Side-chain replacements in a minibinder against protoporphyrinogen IX dehydrogenase

The target was protoporphyrinogen IX dehydrogenase [quinone].

Target sequence: MKALVLYSSRDGQTHAIASYIGNAIKEEGECDVMDLQDAGNIDLARYGKVMIGASIRYGHFSPLLDKFVKRHVNLLNAMPSAFFSVNLTARKPEKRTPQTNVYTSKFLLATPWKPTLCNVFAGALRYPRYGWFDRVMIQLIMRMTGGETDSSKEVEYTDWEQVKQFAVDFGKLPVKK

Starting minibinder: MSPKEELYELMLKQHNKIEKLVKEGKLSEEVKEEIAKILIKIHKLAYKGDGEKNIRKMKKLVKRLEKILDAQ

The predicted pose of the binder on its target:
Amino acid sequence: MKALVLYSSRDGQTHAIASYIGNAIKEEGECDVMDLQDAGNIDLARYGKVMIGASIRYGHFSPLLDKFVKRHVNLLNAMPSAFFSVNLTARKPEKRTPQTNVYTSKFLLATPWKPTLCNVFAGALRYPRYGWFDRVMIQLIMRMTGGETDSSKEVEYTDWEQVKQFAVDFGKLPVKK
Amino acid sequence: MSPKEELYELMLKQHNKIEKLVKEGKLSEEVKEEIAKILIKIHKLAYKGDGEKNIRKMKKLVKRLEKILDAQ
């Protein structure tokens, strides 16, 4: 039975994490990796376990996350499932768990979906890729919150050992029906 | 000058004030937190688009930011 990894990504980091996890799963079985915006007609019943990864942009997950969950909540809750979030506040270790990351905690409390596994990953700063206004705004926010402010830099905060362990944990989940 | 260009110029002025205050060590951690909250709100509005009503909301927030900075 096939695994599914869905991602909702704005700057590519969530896509990179989802791809890493999908590739790790493919070493032991079949796995599809798909952008959530392309999953409108997916037959979720054909999968034995599912992971959804989502980035936080402007303090919110994409509306597509809530829409997908509401449409599929019965199947999502009837099979092994995993959720991960990606955000810059998780660069701070004290904000890097589902319980301590405010965005992730709020989502999990509000959603009818009860994932088997949850994790929170730090994202990346990609200043050279930002438009002028986004660069200024992010730089100022980072200056107020103690992050990187050199606009010539890209900084990867993602802990790839954490991602690797989550892929291992998801791989160990039994595949149902 | 268009409303969007006026917003950007006003924001650049605040950027310069923030850089000066940081260099001079004049921002407490409590004030930094307040500034960050306003900056995040402005950034959220910018994501929603550049309609006239939205730009007006952003200008109000930038002016609130200006008042905080000028009081330092």

Every structure and outcome here came from computational prediction, and none was measured in a laboratory.

Round one made two replacements in the binder's first helix, M11E and E19D. M11 had rested against target M137, while E19 formed a salt bridge with target R143. The pair was computed to be unfavorable, and the variant could not be placed reliably on the target. A charge beside methionine and a shorter reach toward arginine were both plausible costs.

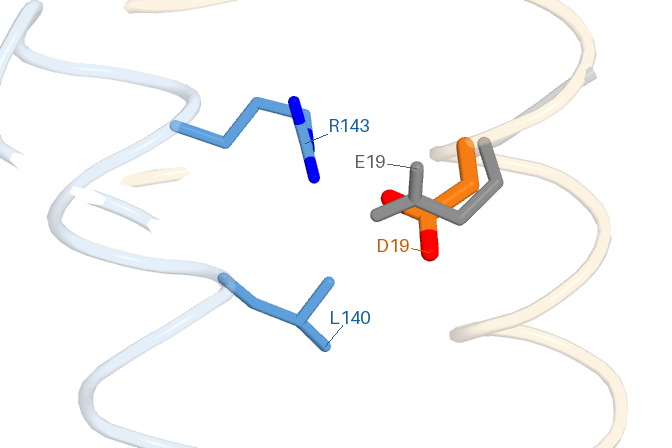
E19D laid onto the earlier design's pose near target L140 and R143, with the old side chain gray, the new one orange and target residues blue. The close-ups each come from a single predicted structure, whose polar contacts are dashed; the text follows the consensus of the predictions, so the two can differ.

Round two tried A46Q in the second helix, where alanine touched target F133. This was expected to reduce affinity. No dependable binding arrangement emerged, perhaps because a polar amide made a poor neighbor for the aromatic ring.

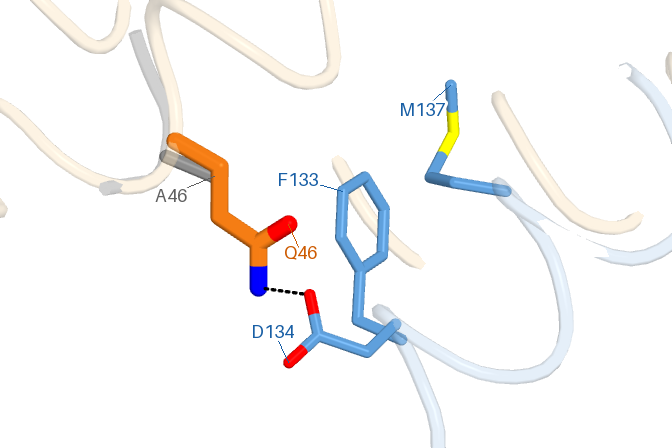
A46Q beside target F133, D134 and M137.

Round three combined L27R, in a loop touching target M144, with Y47Q, in the second helix, where tyrosine lay against target R10 and hydrogen-bonded to it. The combination was computed to be unfavorable. Its placement was uncertain, and either charge near methionine or the loss of tyrosine's contacts could have contributed.

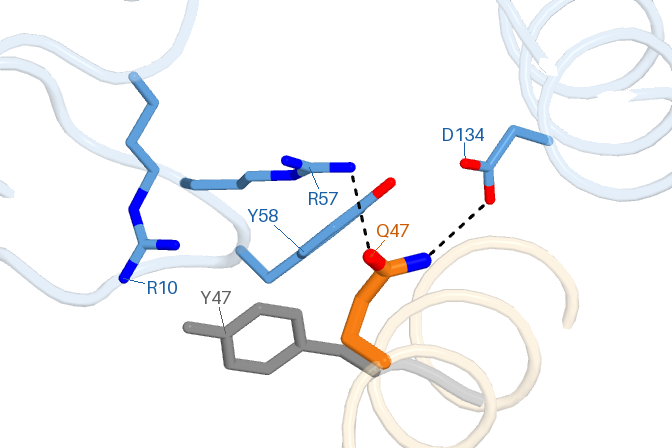
Y47Q with target R10, R57, Y58 and D134.

In round four, the second helix received K32Y and I40V. Lysine had contacted target M144, and isoleucine target I141. Together the replacements were expected to reduce affinity. There were no trustworthy new contacts to explain why.

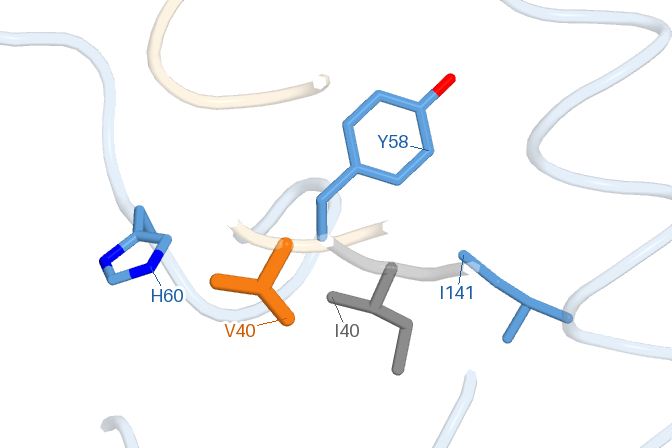
I40V near target Y58, H60 and I141.

Round five paired V22D with L39W. V22, in the first helix, had leaned on target R143, while L39, in the second, sat among target M137, L140 and I141. The result was computed to be unfavorable, with no clear docking arrangement. Aspartate might have suited arginine, but tryptophan may have been too bulky for leucine's place.

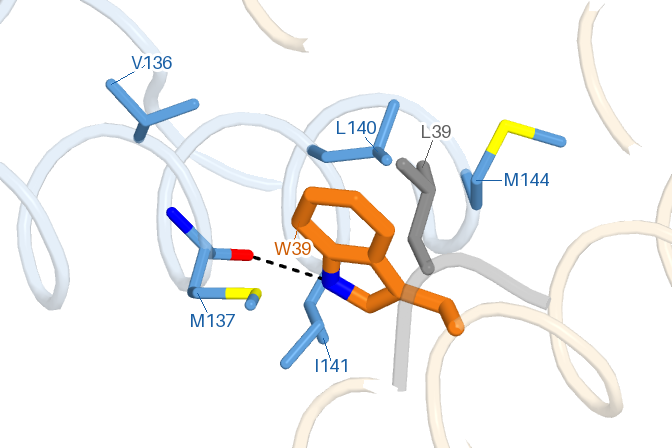
L39W among target V136, M137, L140, I141 and M144.

Round six put L39W together with A36M, at a second-helix alanine that only grazed target M144 and T145. The pair was expected to reduce affinity, and the complex was again unresolved. The shared tryptophan suggested crowding at position 39, although it was never tested alone.

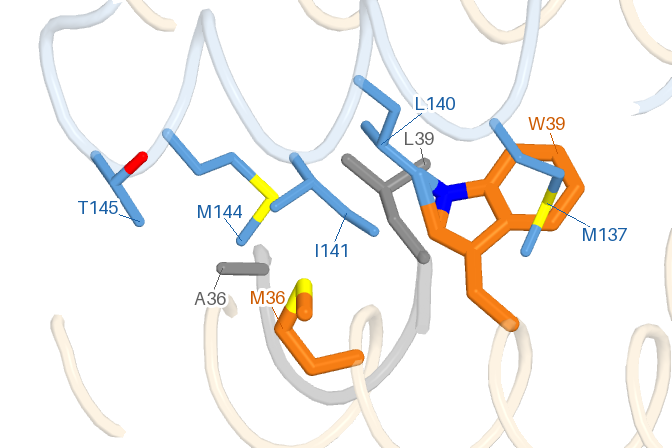
L39W and A36M facing target M137, L140, I141, M144 and T145.

Round seven introduced H43F in the second helix. Histidine had contacted target Y58, M137 and I138 and hydrogen-bonded to target D134. The replacement was computed to be favorable, and this variant displaced the starting design as the incumbent. Phenylalanine gave up the hydrogen bond but touched all those residues, along with target F133 and I141. A nonpolar ring apparently served this largely hydrophobic patch better than a polar one.

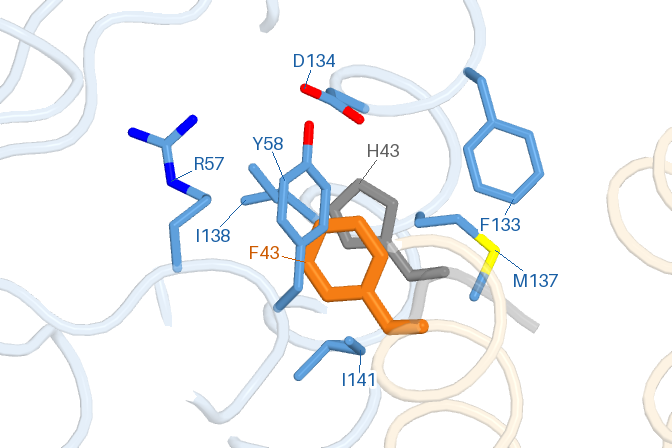
H43F surrounded by target Y58, F133, D134, M137, I138 and I141.

Round eight made Y47G. In the incumbent, that tyrosine now lay against target Y58 and H60. Its removal was expected to enhance affinity, so G47 was carried forward with F43. Glycine hardly reached either target residue, and binder F43 lost its contact with target F133. The contacts did not explain the gain, though the large side chain seemed dispensable.

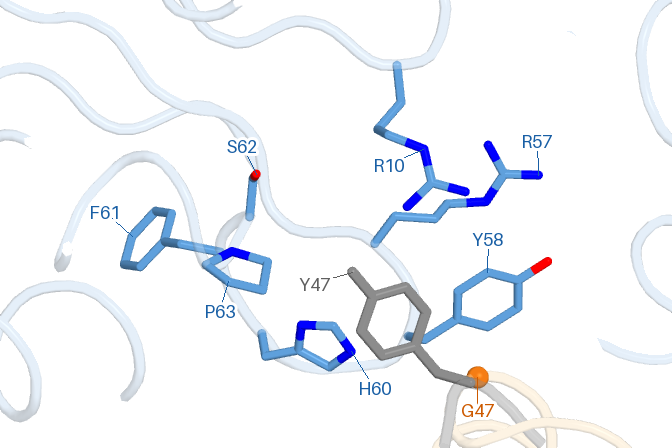
Y47G near target R10, R57, Y58 and H60.

Round nine tested F43V, at the ring that touched target Y58, D134, M137, I138 and I141. It was computed to be strongly unfavorable, and no convincing complex formed. Valine was also hydrophobic, but probably too short to span the patch.

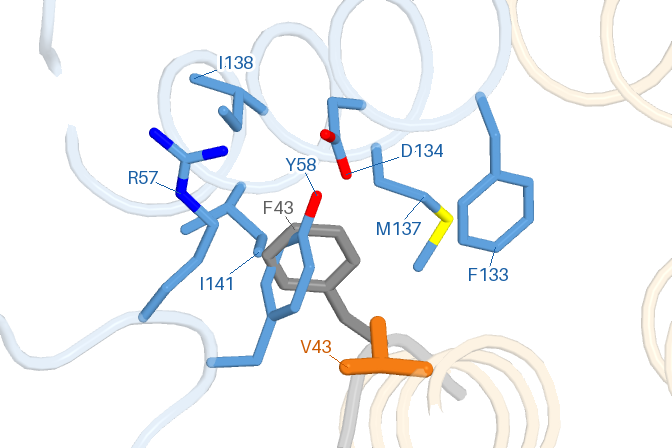
F43V with target Y58, F133, D134, M137, I138 and I141.

Round ten made F43R, starting from the same ring and contacts. Arginine was expected to reduce affinity greatly. The binder had no settled position, suggesting that any attraction to target D134 could not repay putting a charge among nonpolar side chains.

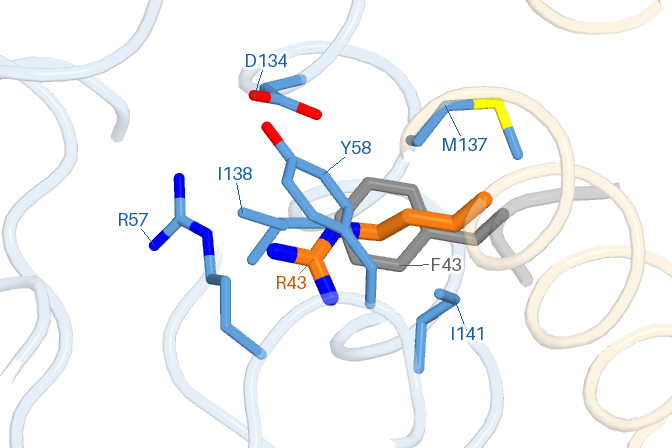
F43R amid target Y58, D134, M137, I138 and I141.

Round eleven replaced two second-helix alanines, through A36L and A46Y. A36 had only brushed target M144 and T145, while A46 touched target F133. The pair was computed to be favorable, and both joined the incumbent. L36 nestled against target I141, M144 and T145, and Y46 against target Y58 and F133. Elsewhere, binder I42 gained target F133, binder L27 lost target M144, and binder I40 and F43 lost target I141. The larger side chains probably filled spare room, but neither could be credited separately.

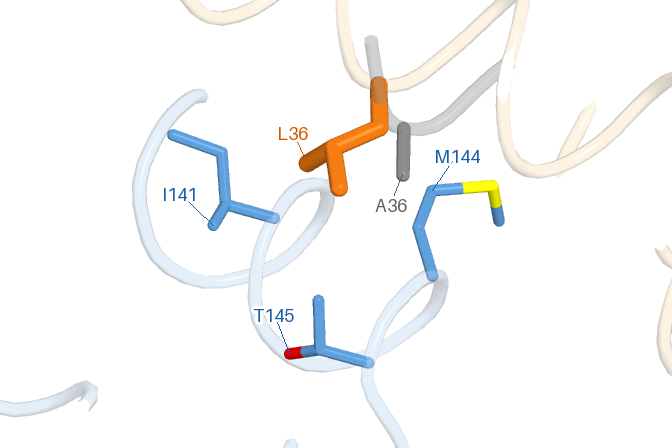
A36L beside target I141, M144 and T145.

Round twelve tried I42Q, at a second-helix position contacting target F133 and M137. This was computed to be highly unfavorable, leaving no reliable picture of the interface. Glutamine would likely have had to shed water without finding hydrogen-bond partners on those side chains.

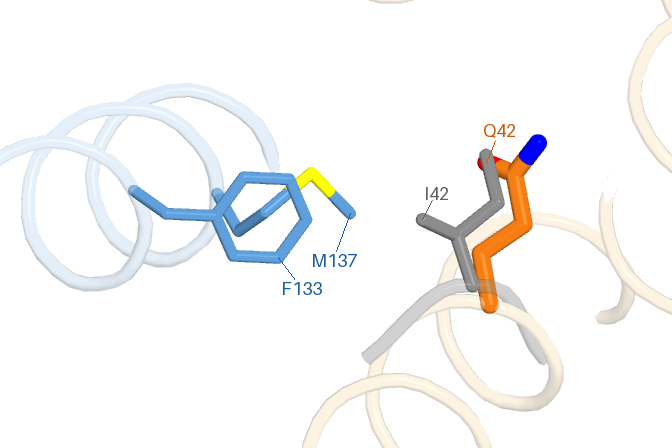
I42Q next to target F133 and M137.

Round thirteen made Y46F, removing the hydroxyl from the ring against target Y58 and F133. The change was computed to be roughly neutral, and the incumbent kept tyrosine. Phenylalanine held the same contacts, which suggested that the hydroxyl added little.

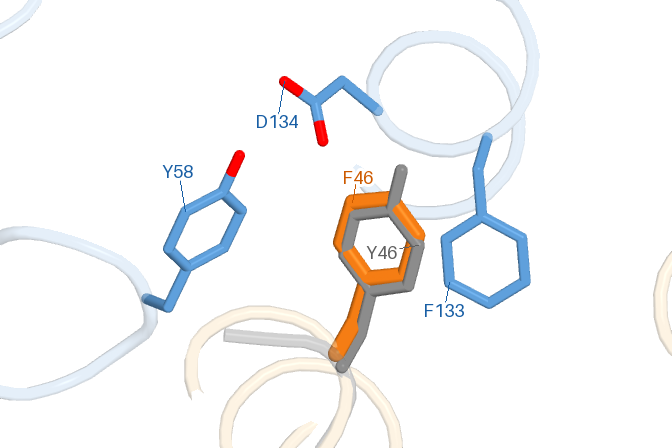
Y46F alongside target Y58, F133 and D134.

Round fourteen brought H15F and I18F to the first helix. Both original residues touched target L140, and H15 also contacted target V136 and hydrogen-bonded to target Q139. The pair was expected to reduce affinity sharply. With the placement uncertain, crowding by the rings and loss of the hydrogen bond both remained possible reasons.

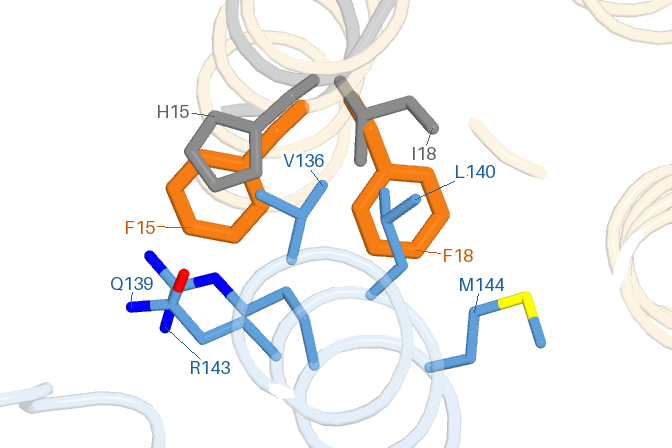
H15F and I18F facing target V136, Q139, L140, R143 and M144.

Round fifteen combined L39F with M58R. L39 sat among target M137, L140 and I141, while the binder's M58 reached from the third helix to target F133. The combination was computed to be strongly unfavorable and gave no credible bound arrangement. Extra bulk at 39, charge beside the target's ring, or both might have been responsible.

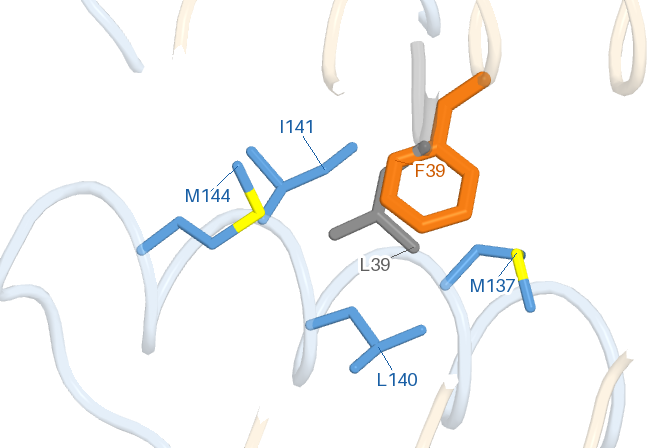
L39F among target M137, L140, I141 and M144.

Round sixteen tested F43N, where phenylalanine now contacted target Y58, D134, M137 and I138. Asparagine was expected to reduce affinity by a wide margin. Its contacts could not be assigned, but a small polar amide presumably could not supply the ring's broad packing surface.

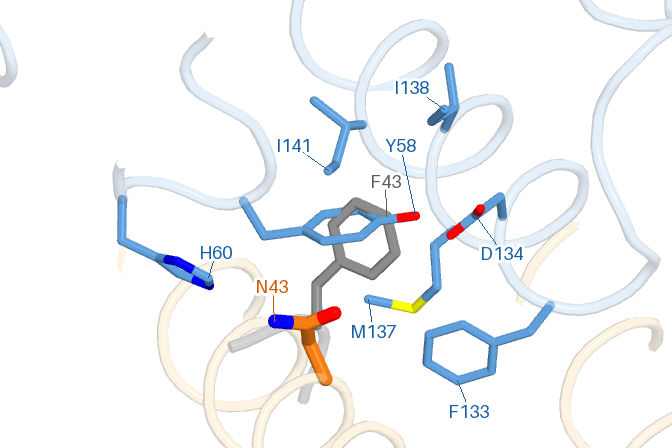
F43N near target Y58, F133, D134, M137 and I138.

Round seventeen made L36F, at the leucine touching target I141, M144 and T145. This was computed to be unfavorable, and leucine stayed. F36 kept target I141 and T145 but lost M144. Binder I42 lost target F133, while binder F43 traded target D134 for I141. The rigid ring may have shifted the fit along the second helix.

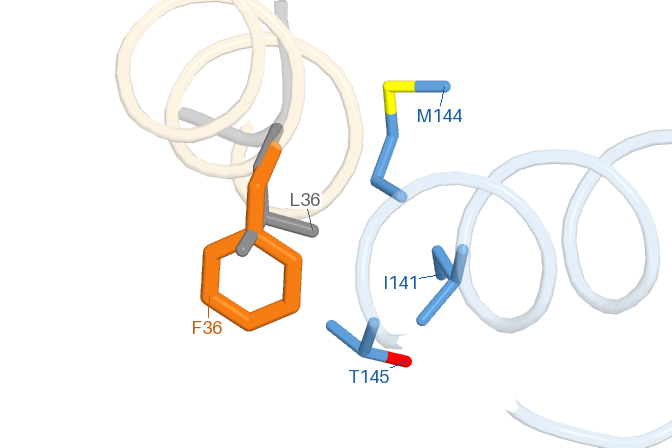
L36F with target I141, M144 and T145.

The best design overall was therefore the incumbent from round eleven, carrying A36L, H43F, A46Y and Y47G. Together these replacements were expected to enhance affinity greatly over the start, and the interface was predicted with confidence.

Final sequence: MSPKEELYELMLKQHNKIEKLVKEGKLSEEVKEEILKILIKIFKLYGKGDGEKNIRKMKKLVKRLEKILDAQ

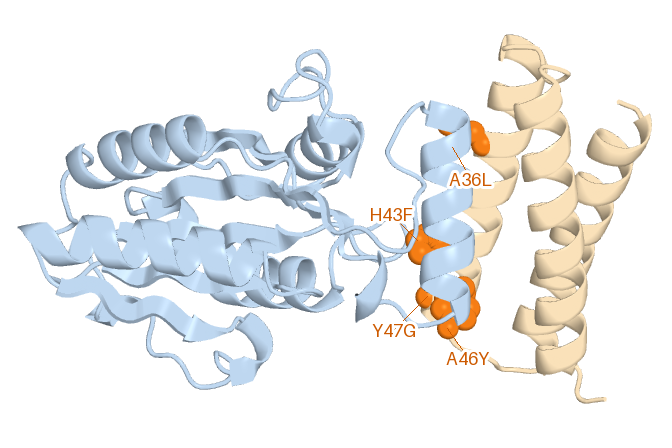
The whole final complex, with the target pale blue, the binder pale orange and the side chains that differ from the start as orange spheres.

What the predictions favored was a closely fitted hydrophobic face against the target's helical stretch from W132 to T145 and its loop residue Y58. The clearest preference was for phenylalanine at binder position 43, which outdid histidine and far outdid valine, arginine and asparagine. Nearby on the binder, they favored isoleucine over glutamine at 42 and leucine over phenylalanine at 36. Tyrosine and phenylalanine served about equally at 46, and glycine did better than tyrosine at 47.

The favored design also kept binder L39 among the target's aliphatic side chains, M11 against target M137, and M58 against target F133. Its polar links ran from binder H15 to target Q139 and from binder E19 to target R143. These positions were changed only in pairs, so their individual needs were less certain. On the whole, the predictions argued against putting charges or amides on the nonpolar face, and against aromatic bulk at binder position 36 and probably 39.